User: The target is the nucleoid-associated protein MHJ_0249 from Mycoplasmatota.

Target sequence: MNFQKLLKQAQKIQKDQKVKKNALAKMDFDFENQGISLTITGDFELKKIKISPILVDKDDIETLEDLLSITLNQALLKIKEENEKISDYPNQV

Starting antibody Fv, with heavy (HC) and light (LC) chains each numbered sequentially: VH: QVQLVQSGAEVKKPGASVKVSCKAFGYDFDEYTIHWVRQAPGQGLEWVGWIGTNPSVLNYAQKFQGRVTMTRDTSISTAYMELSRLRSDDTAVYYCARLDPDLLALDIWGQGTMVTVSS VL: DIQMTQSPSSVSASVGDRVTIACRASESAGKLLNWYQQRPGKAPQLLIYAASKLHSGVPSRFSGSGSGTDFTLTINSLQPEDFATYYCQQVFSPEGTFGGGTKLEIK

Predicted structure:
């Protein structure tokens, strides 16, 4: 296999992944856990957060913190997985 | 008045599908998540799933995954639950209920739809 | 899934009695636990949300307490209309699981 051919194959893969990454970055991902709603882009920009008023209680901040942490971590993990699928899709030299 | 009105009773054979409708009245349907809960004769309440205010946001109980589809049509303020590949142990009353986002509770329930699955 | 265990499964009581129903979660549900009443042949009705808050129109003889894994519904001075089945539900997780129910019967 000559070096020029291998180089062109690598460049094509890199270009295809960049197109897919740019499309993913524009996508909105919606996440809900009871009382917390988030909208985060594929490039990890938080666009919207909605918190149920029942969670806003000065005498019980812990429930809000727990649900927010759970919901945000689930969202970040899911978007990370979607980004990783793009890197895994083409198996070229 | 705020209410949820469900479609009428259904009798089905094993292997068939059923689609139950749930029409909302007297409130802004688009602002509320819709839950589906079933109750077999003489048994307790079993959560089936919910459809979010965004129709793409769905949660189904694991035992129904692959057999249940929940949709909503905001133009007619109606939610739907379709259950496929029916079995005799799917015989139950199926309720729709809205989740009030300020309470995080099912504050309004439909009247229930009896689905009977028998040969 | 957060599993909900209700006890007792049934209780017999007289008008005027005090009854306590327990609900235990397999994992913490914070304060996000609801109580419902279901009369025979009817849909459930919301009684209590957020463990202890009375829904609009619910009589003050009903009260709820607890957080985390242990929750209690108390009915003071039972009335004839209170003989029904009671369900807890956690809404901390998306699955929204119910307890098995407690049937309250007239003695």
């Amino acid at each position: 296999m000559n070096f020029q051919k291998l180089l062109k194959q690598a460049q094509k893969i890199q270009k295809d992944q960049k197109v897919k990454k740019n499309a993913l970055a524009k996508m909105d991902f919606d996440f809900e856990n009871q009382g917390i709603s988030l909208t985060i882009t594929g490039d990890f920009e938080l666009k919207k957060i909605k918190i149920s008023p029942i969670l806003v209680d000065k005498d019980d901040i812990e429930t809000l913190e727990d649900l927010l942490s759970i919901t945000l971590n689930q969202a970040l993990l899911k978007i990370k997985e979607e980004n990783e699928k793009i890197s895994d899709y083409p198996n070229q030299v | 008045q705020v209410q949820l009105v469900q479609s009428g009773a259904e009798v089905k054979k094993p292997g068939a599908s059923v689609k139950v409708s749930c029409k909302a009245f007297g409130y802004d349907f688009d602002e509320y998540t819709i839950h589906w809960v079933r109750q077999a004769p003489g048994q307790g309440l079993e959560w089936v799933g919910w459809i979010g205010t965004n129709p793409s946001v769905l949660n189904y109980a694991q035992k129904f995954q692959g057999r249940v589809t929940m949709t909503r049509d905001t133009s007619i303020s109606t939610a739907y639950m379709e259950l496929s590949r029916l079995r005799s142990d799917d015989t139950a009353v199926y309720y729709c209920a809205r989740l009030d986002p300020d309470l995080l509770a099912l504050d309004i329930w439909g009247q229930g739809t009896m689905v009977t699955v028998s040969s | 899934d957060i599993q909900m265990t209700q006890s007792p499964s049934s209780v017999s009581a007289s008008v005027g009695d005090r009854v306590t129903i327990a609900c235990r979660a397999s994992e913490s549900a914070g304060k996000l636990l609801n109580w419902y009443q279901q009369r025979p042949g009817k849909a459930p009705q919301l009684l209590i949300y957020a463990a202890s808050k009375l829904h609009s129109g619910v009589p003050s003889r009903f009260s709820g307490s607890g957080s985390g894994t242990d929750f209690t519904l108390t009915i003071n001075s039972l009335q004839p209309e209170d003989f029904a089945t009671y369900y807890c539900q956690q809404v901390f997780s998306p699955e929204g699981t119910f307890g098995g129910g407690t049937k309250l019967e007239i003695k």

Model: The structures and binding effects discussed here are all predictions, not measurements.

User: HC N54 hydrogen-bonds to target D30, and LC V91 grazes target Q34. Is the HC N54->R + LC V91->N variant an upgrade or a downgrade for binding?

Model: Neither; a predicted sideways move. HC R54 forms a salt bridge with target D30 and LC N91 hydrogen-bonds to target Q34, but two LC packing contacts disappear, perhaps offsetting the gains. The starting design stays.

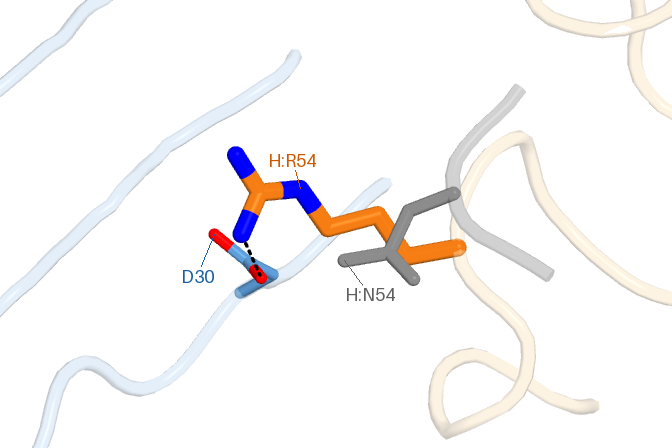
HC N54->R beside target D30, with the old side chain gray, the new one orange and the target blue. The close-ups each come from a single predicted structure, whose polar contacts are dashed; the text counts only contacts that most of the models share.

User: HC L104 nestles against target Q34, G35, S52, I54 and L55, and LC A50 also meets I54. Does HC L104->Y + LC A50->W push affinity up or down?

Model: Far down, by prediction, with no reliable bound arrangement. Two large rings may overcrowd the space around target I54, though neither can be blamed individually.

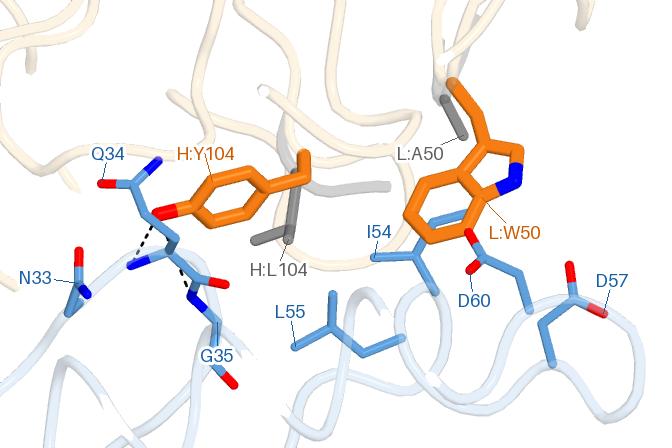
HC L104->Y + LC A50->W, with target Q34, G35, I54 and L55.

User: LC G96 has no stable target contact. Rate LC G96->W as positive, negative or null for affinity.

Model: Negative, the prediction says. The complex is too uncertain to read contacts from, but tryptophan may not fit where CDR-L3 had only glycine.

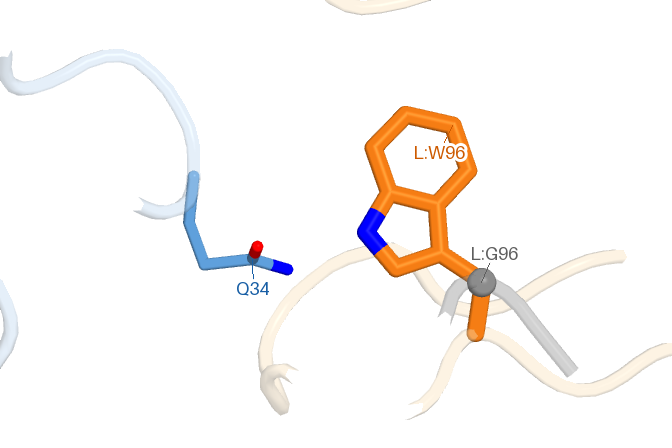
LC G96->W, with target Q34.

User: LC S93 brushes target Q34. Is LC S93->T an upgrade or a downgrade?

Model: Neither, as modelled. LC T93 makes a backbone hydrogen bond to target Q34, while LC K31 loses touch with target D60. The extra methyl group seems to offer little.

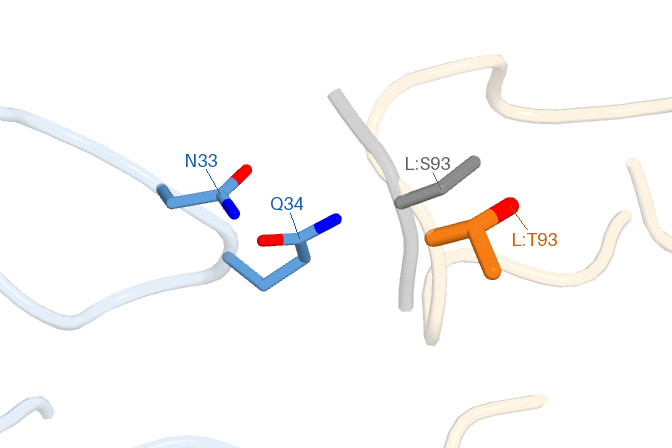
LC S93->T, with target N33 and Q34.

User: HC D102 skims target S52, P53 and I54, as LC P94 does target N33 and Q34. Which way does HC D102->M + LC P94->H move affinity?

Model: In neither direction, it seems from the prediction. HC M102 rests on target P53, and LC H94 remains at the fringe, apparently adding too little to matter.

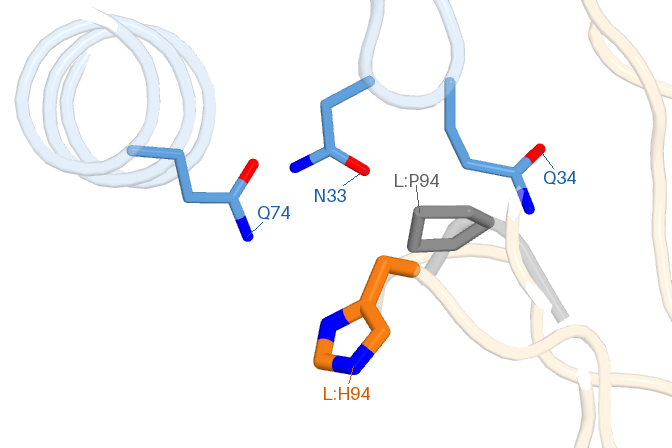
LC P94->H, with target N33, Q34 and Q74.

User: HC P101 has a backbone hydrogen bond to target S52. Is HC P101->G positive, negative or null?

Model: Null is the expectation. Glycine keeps that bond, which needs no side chain, suggesting that the proline ring contributes little. The start remains the best design so far.

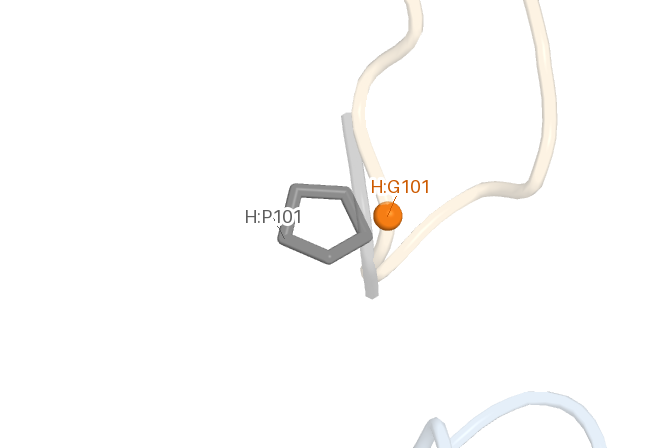
HC P101->G, with no target residue near enough to draw.

User: HC H35 only grazes target Q34, and HC P101 has its backbone bond to target S52. Is HC H35->N + HC P101->F an upgrade or a downgrade?

Model: A predicted upgrade, and both edits carry forward. HC F101 keeps the bond and lays its ring against target G35, K50, I51 and S52, while HC N35 makes no lasting contact. Lacking a side chain, target G35 plausibly leaves room for a flat ring, though this variant cannot separate the two edits.

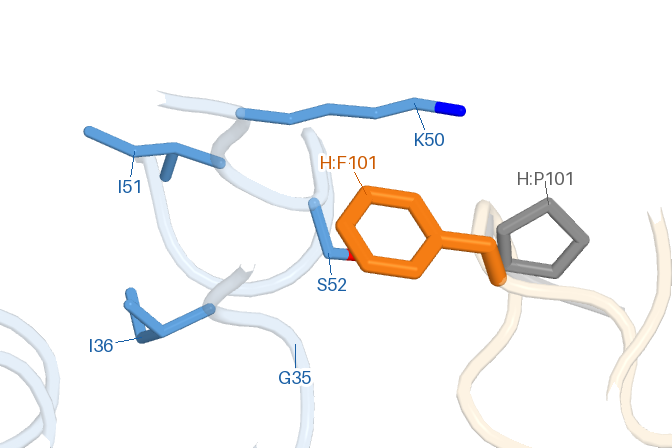
HC P101->F, with target G35, I36, K50, I51 and S52.

User: HC F101 now covers that patch, and LC L32 touches target L55 and T63. Does HC F101->M + LC L32->I send affinity up or down?

Model: Down, as computed. LC I32 keeps both partners. HC M101 retains the backbone bond but packs only against target Q34 and G35, and two LC backbone bonds to Q34 vanish. A flexible chain may replace the ring poorly, although the LC edit could contribute.

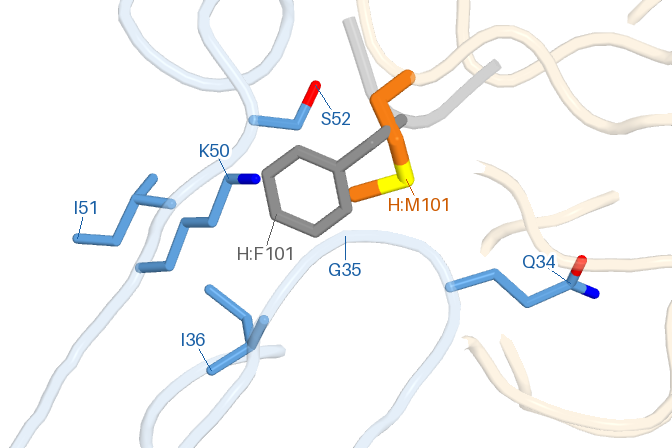
HC F101->M, with target Q34, G35, K50, I51 and S52.

User: HC L104 sits against target Q34, G35 and I54, and LC S93 has a backbone bond to Q34. How do you rate HC L104->F + LC S93->G?

Model: Negative for predicted affinity. Both new residues keep those contacts, but HC T53 loses its bonds to target E32, and LC L32 leaves target T63. A bulkier side chain or a looser loop may shift the fit.

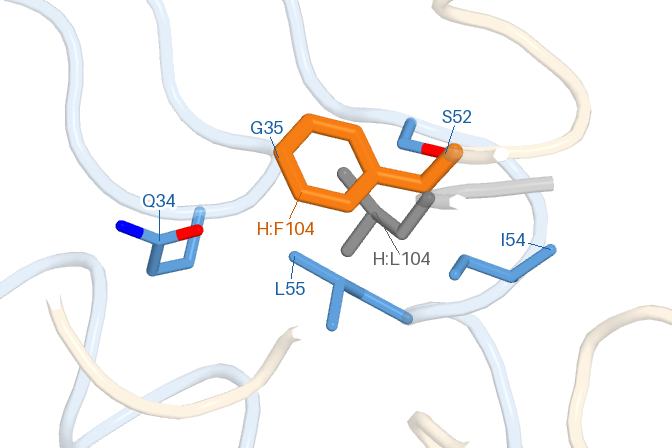
HC L104->F, with target Q34, G35 and I54.

User: HC D102 now leans on target P53. Is HC D102->M alone an upgrade or a downgrade?

Model: A downgrade, by prediction. Methionine still meets target P53, and the only contact lost is between HC V57 and target D30, which hardly explains the result. This edit was tolerated alongside LC P94->H in the starting design, so its cost seems to depend on context.

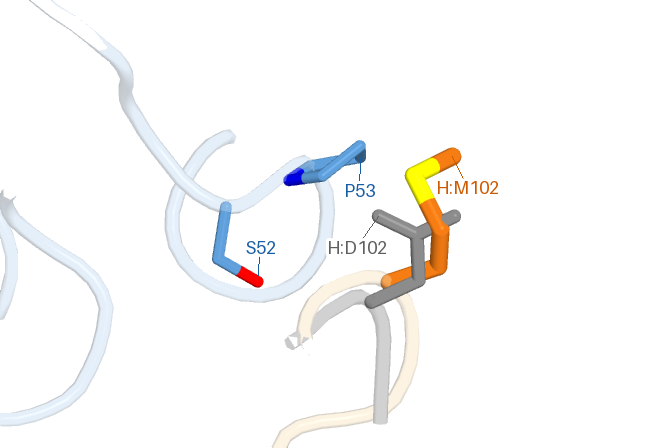
HC D102->M, with target S52 and P53.

User: HC T53 hydrogen-bonds to target E32 through backbone and side chain, and LC P94 brushes target N33 and Q34. Does HC T53->N + LC P94->T raise or lower affinity?

Model: Neither, in the prediction. HC N53 lets go of the target, and LC T94 stays peripheral. The lost bonds appear dispensable, perhaps because water can satisfy those groups. The best design so far is unchanged.

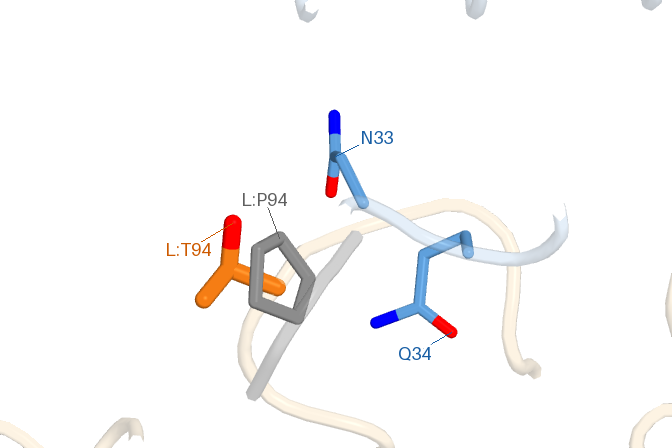
LC P94->T, with target N33 and Q34.

User: LC A50 and LC K53 both press against target I54. Rate LC A50->E + LC K53->M for affinity.

Model: Most likely negative, as modelled. LC E50 still touches target I54, while LC M53 has no stable contact. A carboxylate beside a hydrophobic side chain probably pays to shed water, but losing the lysine may also matter.

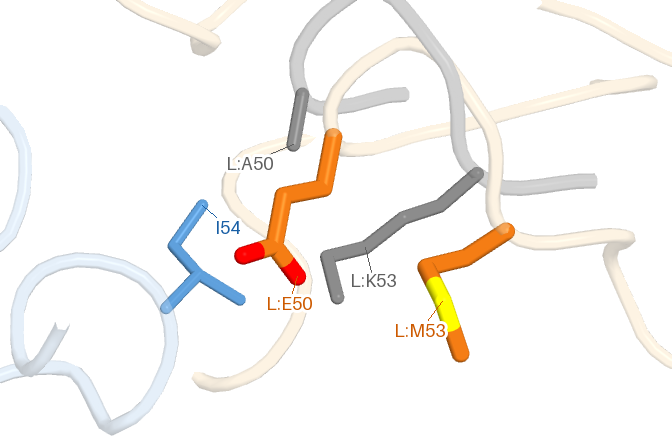
LC A50->E + LC K53->M, with target I54.

User: LC G30 scarcely reaches target T63. Is LC G30->R an upgrade or a downgrade?

Model: An upgrade in predicted binding, and it joins the best design so far. LC R30 packs against and hydrogen-bonds to target T63, and forms a salt bridge with target D66. Its length and positive charge seem to suit this acidic helix, outweighing the contacts that LC L32 and LC F92 lose with target T63.

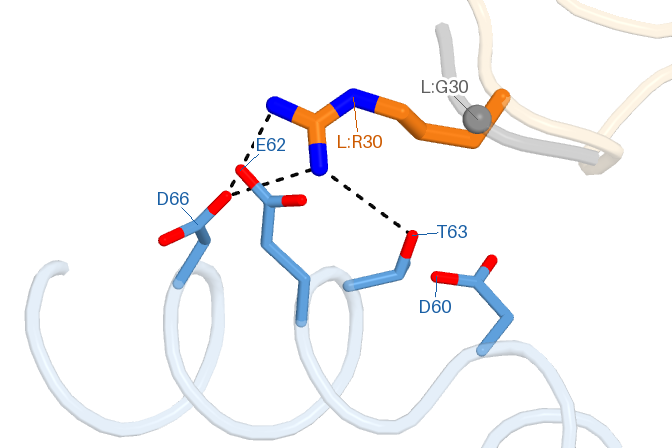
LC G30->R, with target D60, E62, T63 and D66.

User: HC F101 spans target G35, S37, K50, I51 and S52, and HC D102 touches target P53. Does HC F101->T + HC D102->W push affinity up or down?

Model: Sharply down, by prediction. HC T101 keeps only the backbone bond to target S52, while HC W102 still meets P53. Losing the ring's broad coverage is a likely cause, though replacing the aspartate may add to the cost.

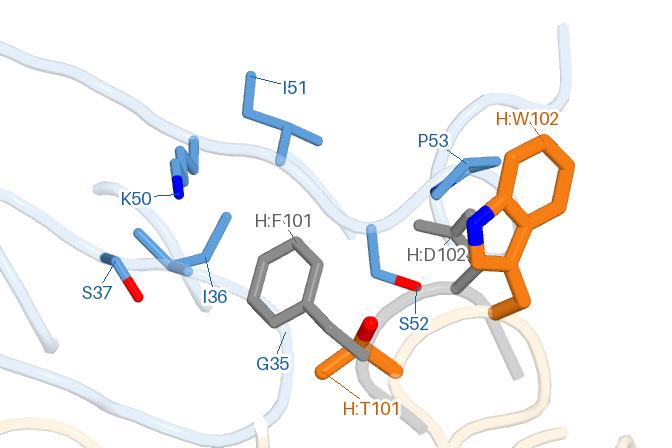
HC F101->T + HC D102->W, with target G35 to S37 and K50 to P53.

User: HC T33 hydrogen-bonds to target E32, and HC N35 has no regular target partner. Is HC T33->N + HC N35->H positive, negative or null?

Model: Positive, as computed, so both edits are kept, restoring the original histidine. HC N33 also bonds to target E32, HC H35 makes no stable contact, and LC A50 regains target I54. Better bond geometry or loop support is possible, but the contacts do not show which edit helps.

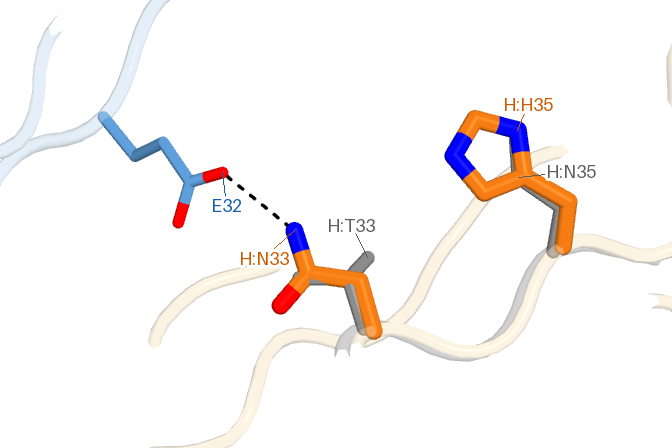
HC T33->N + HC N35->H, with target E32.

User: HC F101 now lies across target G35 to S37 and K50 to S52. Is HC F101->I an upgrade or a downgrade?

Model: A predicted downgrade. HC I101 keeps its backbone bond but packs only against target G35, and HC D102 loses a backbone bond to target S52. This single edit suggests that hydrophobicity is not enough without the ring's breadth.

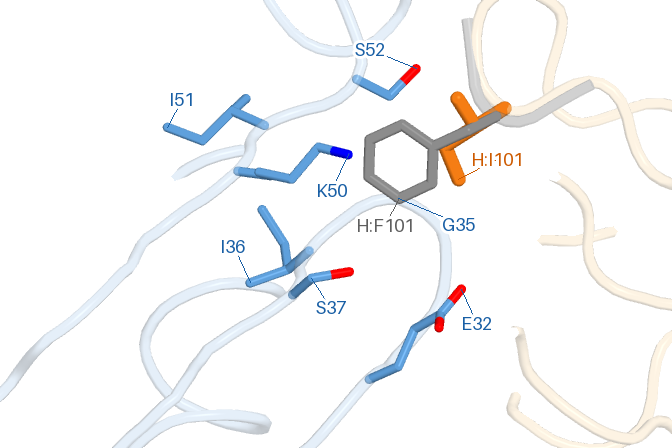
HC F101->I, with target G35 to S37 and K50 to S52.

User: LC K31 only just touches target D57. Does LC K31->R move affinity up or down?

Model: Neither way, as modelled, so it is not kept. LC R31 forms a salt bridge with target D57, but pairing charges at this loop may barely repay the cost of displacing water.

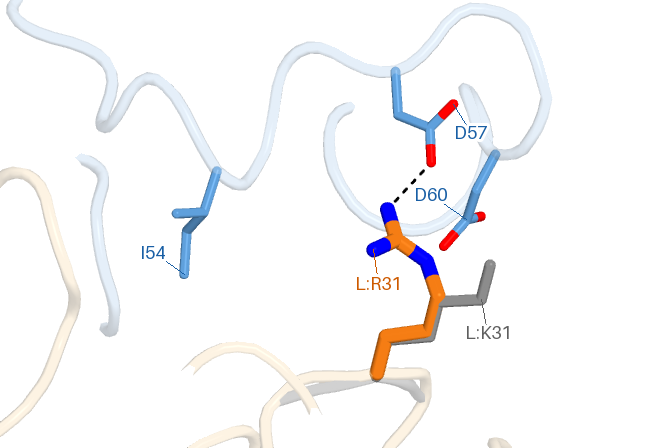
LC K31->R, with target I54, D57 and D60.

User: Which design is best overall?

Model: The one carrying HC T33->N + HC P101->F + LC G30->R, which is predicted to bind far better than the start, with a confidently modelled interface.

Its sequence: VH: QVQLVQSGAEVKKPGASVKVSCKAFGYDFDEYNIHWVRQAPGQGLEWVGWIGTNPSVLNYAQKFQGRVTMTRDTSISTAYMELSRLRSDDTAVYYCARLDFDLLALDIWGQGTMVTVSS VL: DIQMTQSPSSVSASVGDRVTIACRASESARKLLNWYQQRPGKAPQLLIYAASKLHSGVPSRFSGSGSGTDFTLTINSLQPEDFATYYCQQVFSPEGTFGGGTKLEIK

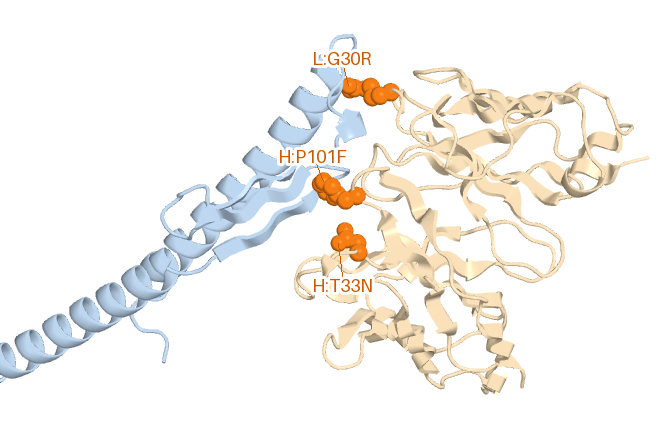
The whole final complex, with the target pale blue, the binder pale orange and side chains that differ from the start as orange spheres.

User: What does this target want from a binder?

Model: The predictions favor an aromatic ring at HC 101, spread over target G35 to S37 and K50 to S52, with aspartate retained at HC 102 and backbone bonds from both to S52. Around target I54 they favor modest nonpolar side chains, namely HC L104, LC L32 and LC A50, beside LC Y49. Acidic patches take polar partners: arginine at LC 30 for target D66 and nearby T63, and asparagines at HC 33 and HC 54 for target E32 and D30.

They argue against replacing HC F101 with nonaromatic residues or putting tryptophan at LC 96. Paired edits also caution against extra bulk or negative charge near target I54. An added hydrogen bond or salt bridge often leaves predicted affinity unchanged, so each is best judged together with the rest of the interface.